Q: What surface of the target does this nanobody cover? The target is a group I intron-associated PD-(D/E)XK endonuclease from Bacillaceae.

Target sequence: MNEAKKNSHMVGTVSELSVMLEYAKRGYTINLPTTPARYDFIAEKDGRSVKVQVKHGSTFNGERELLGFSKTPYNKRDVDVIAMFDSNDGTIYYIPTDHVEGMTSIRLRIEPYLYSVKSEKALIAEHYKKFIG

Starting nanobody, numbered sequentially: QVQLVQSGGGLVQAGGSLRLSCAASVRLDSPTFLGWYRQAPGKQRELVADILWDGNARYADSGKGRFTISRDNAKNTVYLQMNRLKPEDTAVYYCHAKDAYKPGDEAWGQGTQVTVSS

Predicted structure:
């Protein structure tokens, strides 16, 4: 096991804690499942709840996009919001699950690529900056 | 630690087709990119295409509509089908694998020459 693998695990943990902090700062109670679940936590406020799954992403080769993977297709019955954490600057993007229903991966394009590159499945990150509670 | 072995490539007439292959020495599970880059003499290495475990692909505009990337997860192999080749596609093509969440886990293939004559 090397330093790169240790750093990767910590970045995932930082992503989850950062998103939970953002909900907590807005007055939500954070509820962690004691058994495996499709979401990472439930945020509750004023009798309403939001099932949140956190995804960490990074860029490479000068490209700015965030990736999310799921072994099973995203399903709004299991998760309400996919919160994607940009480890480079701490920005959180909030994707309603129905925007990615049935998909097993998300490409969230943050900035124009250094190359002229297009992806049919890419979402535009600027459209997902608004908090979802 | 991952080794990528490329095959395919060579000399082809303009308008022809080639299929590049790249096999990984070990199983690559999601969330791993498999992809192709190319480098022409005197130019920077540039993305051609990449593909995620579930088939979610992106393509550079220079090859869009002519090139198709695919992967066979059972064989840990990525392919680049290149159709309607142009002399501008002449370059060394490199296979690339990278884990999206583990920054130090990436590998490059040895490179294969593609030469398109007019």

A: It covers strands bearing target L67, F69, S105 and R107, plus loops around F60 and Y115. All structures and binding effects here are computed, and none is measured.

Q: The first trial is L34->M + K98->Y + Y101->V + G104->D. In CDR3, K98 rests on target F60 and Y101 on target F69; the others lack steady contacts. Would this disrupt binding?

A: Yes, predicted binding is severely disrupted, with no reliable pose. Shrinking Y101 may remove useful aromatic packing, but no mutation is isolated.

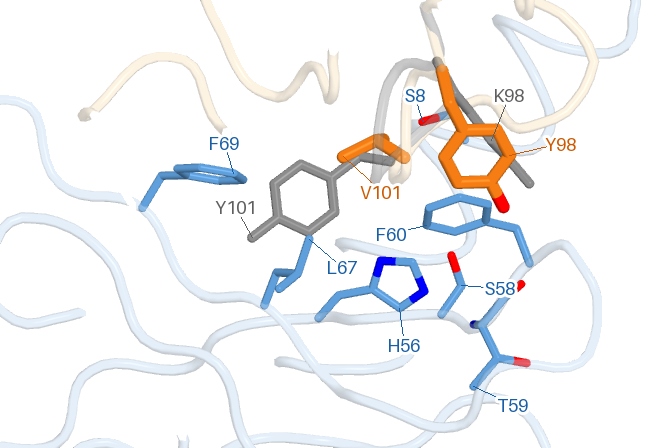
Y101->V and K98->Y overlaid on the starting pose near target F60 and F69, with old side chains gray, new ones orange and target residues blue. The close-ups each come from a single predicted structure, whose polar contacts are dashed; the text follows the consensus of the predictions, so the two can differ.

Q: Next is I51->L + D54->E + A57->Y + D105->E. In CDR2, I51 grazes target R107, D54 hydrogen-bonds to target T104 and S105, and A57's backbone bonds to target S119. Binder D105 has no steady partner. True or false: binding weakens.

A: True, it is predicted to become far weaker, and no convincing pose emerges. Glutamate may overreach D54's partners, or tyrosine may crowd position 57.

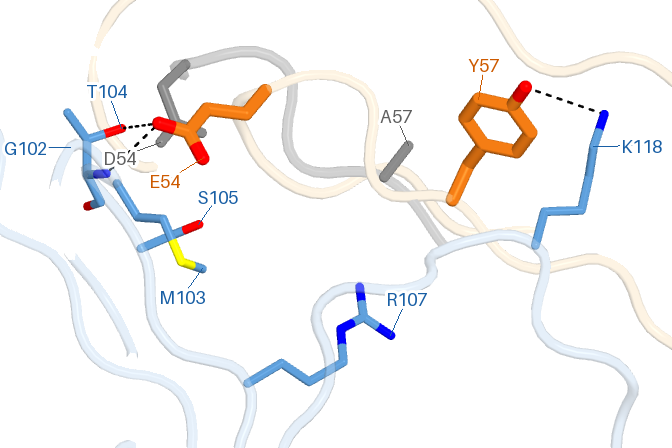
D54->E and A57->Y near target T104, S105 and R107.

Q: Could P31->G + K98->R + K102->R + G104->D cost the binder some grip? P31 in CDR1 lies against target F69 and K98 against target F60; the others have no steady contacts.

A: No, the modelled grip tightens, and this becomes the working design. R98 keeps target F60 and R102 reaches target S8, while G31 and D104 make no lasting contact. Arginine's reach may help, though the credit is shared.

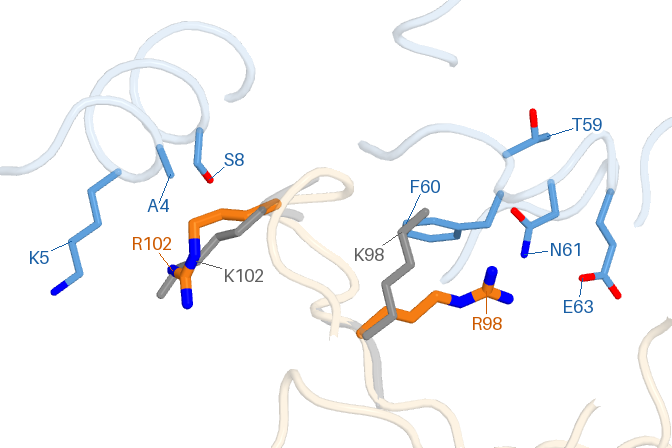
K98->R and K102->R near target S8, F60 and E63.

Q: Any binding penalty from F33->V? This CDR1 ring packs against target F60 and L67.

A: None; it's a large predicted bonus, and V33 joins the working design. Valine only brushes target L67, so the ring probably crowded this spot, and a smaller hydrophobic side chain lets the surfaces settle together.

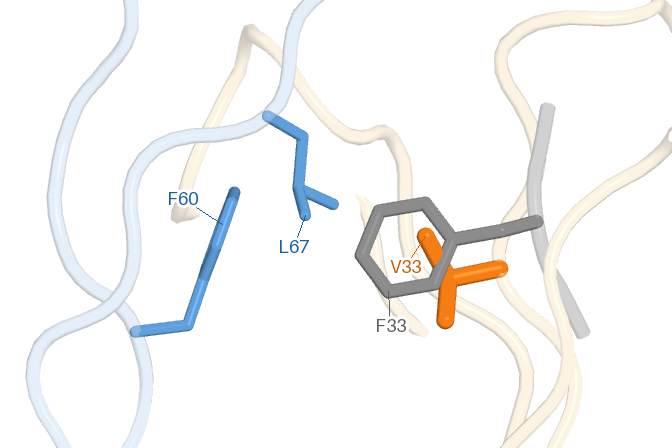
F33->V beside target F60 and L67.

Q: Does Y59->Q + D99->N make a better or worse binder? Y59 in CDR2 pairs backbones with target K118; D99 in CDR3 has no steady contact.

A: A better one, by prediction, and both mutations are kept. Q59 retains the backbone bond and N99 remains unpartnered. Elsewhere, binder L47 packs on target V117, and binder R98 leaves target F60 for a salt bridge with E63. The benefit may be indirect, perhaps because removing the neighboring negative charge frees R98.

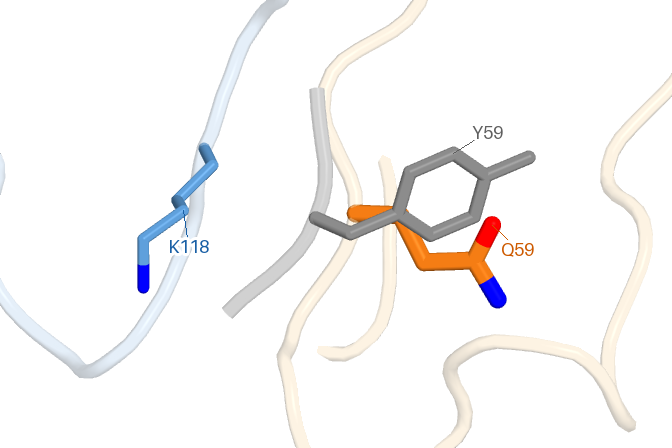
Y59->Q beside target K118.

Q: Does S30->L + A57->H + R102->K + P103->S compromise recognition? S30 grazes target F69, and A57 skims target R107, K118 and S119. R102 rests on target S8, and P103 on target F60.

A: No, predicted recognition is about the same, so the working design stays. L30 packs against target F69 and K71, while H57, K102 and S103 make only glancing contacts. Gains and losses may cancel.

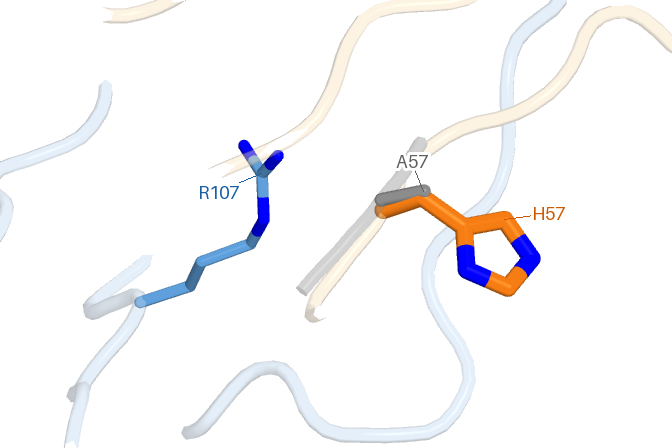
A57->H beside target R107.

Q: Would G31->M + I51->W + D54->Y + N56->E disrupt binding? G31 grazes target F69 and I51 target R107. D54 hydrogen-bonds to target T104 and S105, and N56 to target S105 and R107.

A: Yes, severely: the prediction finds no dependable pose. Added bulk and altered hydrogen-bonding groups may both upset CDR2's fit.

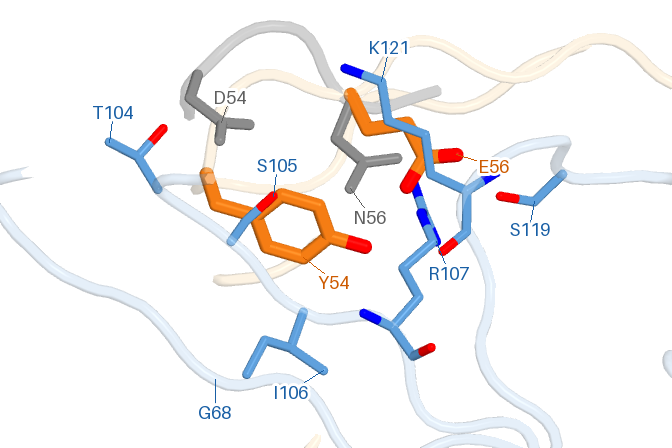
D54->Y and N56->E overlaid on the working design's pose near target T104, S105 and R107.

Q: True or false: V33->Y + Y101->N weakens binding. V33 brushes target L67, and Y101 lies against target H56 and F69.

A: True, predicted binding is far weaker. Y33 presses on target F60 and L67, as phenylalanine did, and N101 trades ring packing for a backbone hydrogen bond to target S8. Binder R98 loses its salt bridge to target E65. Renewed crowding is plausible, but the lost ring may matter too.

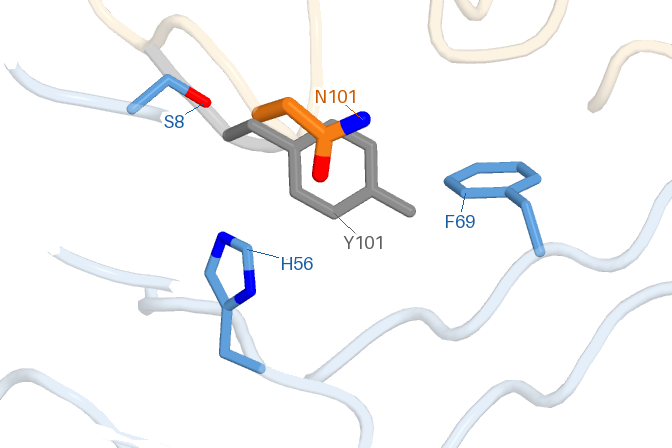
Y101->N near target S8, H56 and F69.

Q: Could L52->E + N56->W cost some grip? L52 in CDR2 nestles against target L67, F69 and R107, and N56 bonds to target S105 and R107.

A: Yes, the modelled grip loosens drastically, leaving no trustworthy pose. A charge probably suits that hydrophobic patch poorly, and tryptophan cannot reproduce asparagine's bonding.

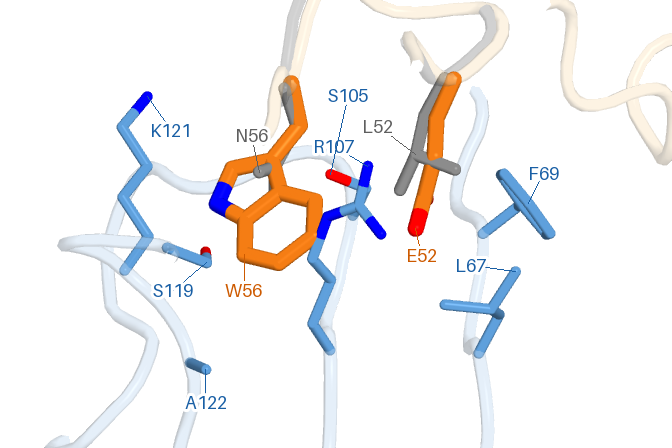
N56->W and L52->E overlaid on the working design's pose near target L67, F69, S105 and R107.

Q: Any penalty from S30->H + L52->M + D54->E + Y101->K? S30 grazes target F69, L52 contacts target L67, F69 and R107, D54 bonds to target T104 and S105, and Y101 covers target H56 and F69.

A: Yes, a clear predicted penalty. H30 packs against target F69 and K71, but M52 loses target F69 and K101 loses target H56. E54 touches target T104 without aspartate's hydrogen bonds, suggesting that length matters as well as charge, though any of these losses could contribute.

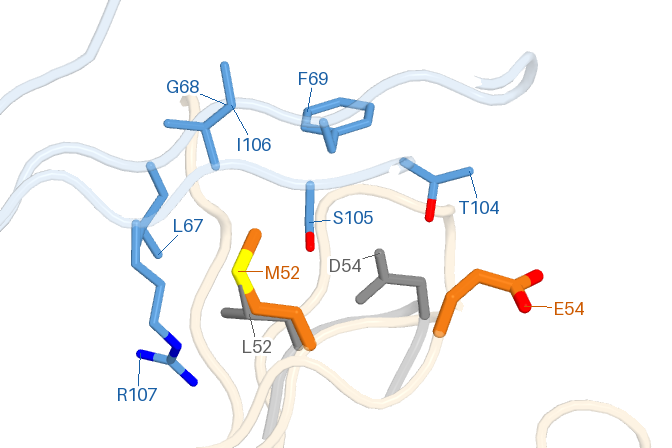
L52->M and D54->E near target L67, F69, T104 and S105.

Q: Does R58->I make a better or worse binder? This CDR2 arginine forms a salt bridge with target E65 and lies against target R107, Y113 and S119.

A: A far worse one, as modelled. I58 packs against target R107, Y113 and V117, but the salt bridge goes, as do the bonds from binder N56's side chain to target R107 and from binder Q59 to target K118. Arginine seems to anchor its neighbors despite the like charge of target R107.

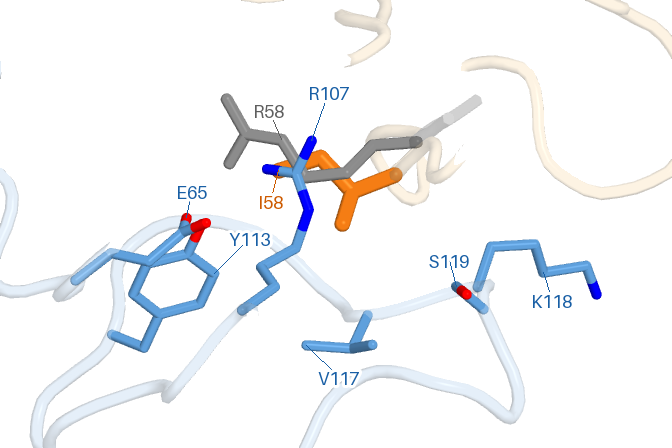
R58->I near target E65, R107, Y113 and V117.

Q: Does N56->S compromise recognition? N56 packs against target R107, bonds to it through both backbone and side chain, and also bonds to target S105.

A: Yes, predicted recognition is badly compromised. Only the backbone bond to target R107 survives. Serine is polar, but apparently lacks the amide's reach and geometry.

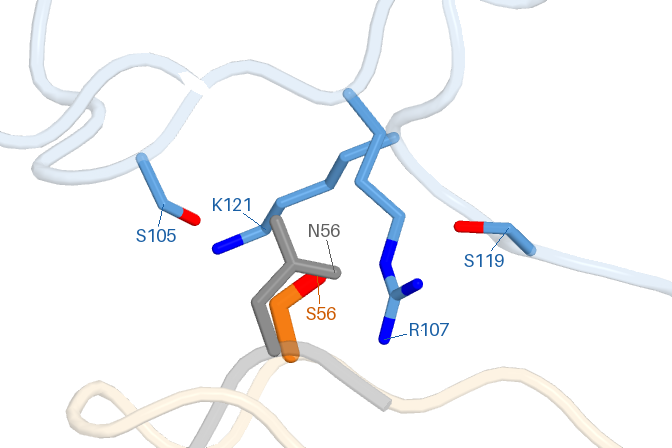
N56->S beside target S105 and R107.

Q: Would L52->I + D54->N + A100->R + Y101->F disrupt binding? L52 and CDR3's A100 both contact target L67 and F69, D54 bonds to target T104 and S105, and Y101 lies on target H56 and F69.

A: Yes, predicted binding suffers greatly, with no credible pose. Arginine may not fit alanine's space, although the subtler swaps cannot be cleared.

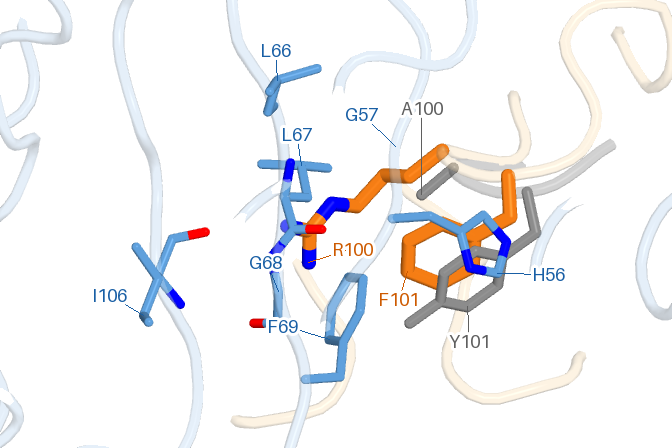
A100->R and Y101->F overlaid on the working design's pose near target H56, L67 and F69.

Q: True or false: R58->Y weakens binding. R58 pairs with target E65 and packs against target R107, Y113 and S119.

A: True, it is expected to be far weaker. Y58 lies against target R109 and V117 without the salt bridge. Binder L47 loses target Y115 and V117, and binder Q59 loses target K118. As with isoleucine, packing seems unable to replace the charge pair.

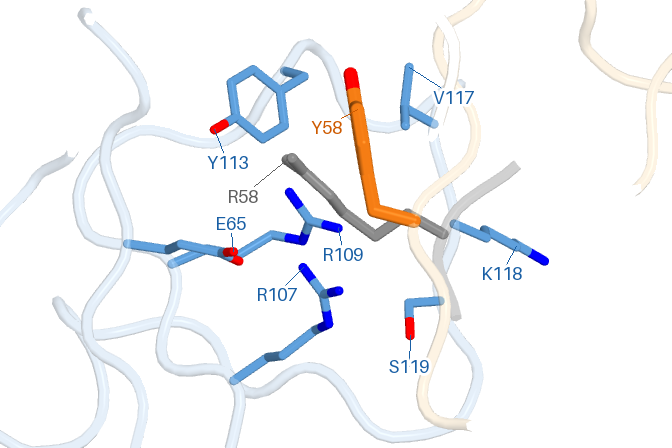
R58->Y near target E65, R107, R109 and V117.

Q: Could G31->Q + D50->S + I51->S + D54->L cost some grip? G31 grazes target F69 and I51 target R107. D50 in CDR2 forms a salt bridge with target R107, and D54 bonds to target T104 and S105.

A: Yes, the computed grip loosens sharply, and the pose becomes uncertain. Removing both aspartates plausibly strips CDR2 of polar anchors, though neither is tested alone.

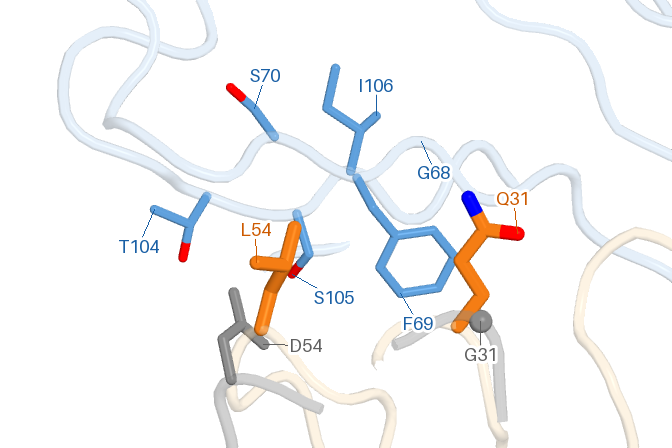
D54->L and G31->Q overlaid on the working design's pose near target F69, T104 and S105.

Q: Which design is best overall?

A: The one carrying P31->G + F33->V + Y59->Q + K98->R + D99->N + K102->R + G104->D. It is predicted to bind far better than the start, with a confidently modelled interface.

Final sequence: QVQLVQSGGGLVQAGGSLRLSCAASVRLDSGTVLGWYRQAPGKQRELVADILWDGNARQADSGKGRFTISRDNAKNTVYLQMNRLKPEDTAVYYCHARNAYRPDDEAWGQGTQVTVSS

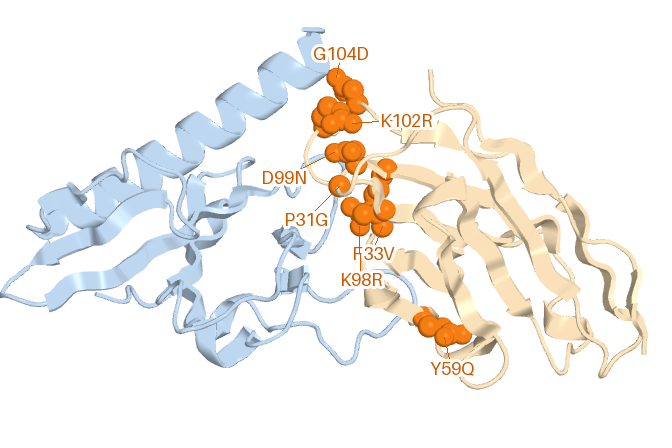
The final complex, with the target pale blue, the binder pale orange and side chains that differ from the start as orange spheres.

Q: What does this target want from a binder?

A: The predictions most clearly favor a small hydrophobic residue at binder 33, asparagine at 56 for target S105 and R107, and arginine at 58 for target E65. With less direct support, they favor binder D50 facing target R107, D54 bonding to target T104 and S105, and R98 reaching target E63 and E65. Binder L52, A100 and Y101 supply hydrophobic packing around target F69, while framework L47 covers target Y115 and V117.

They disfavor rings at binder 33, a shorter side chain at 56 and hydrophobic replacements at 58. Every variant altering binder 52, 54 or 101 also fares worse, though always alongside other mutations.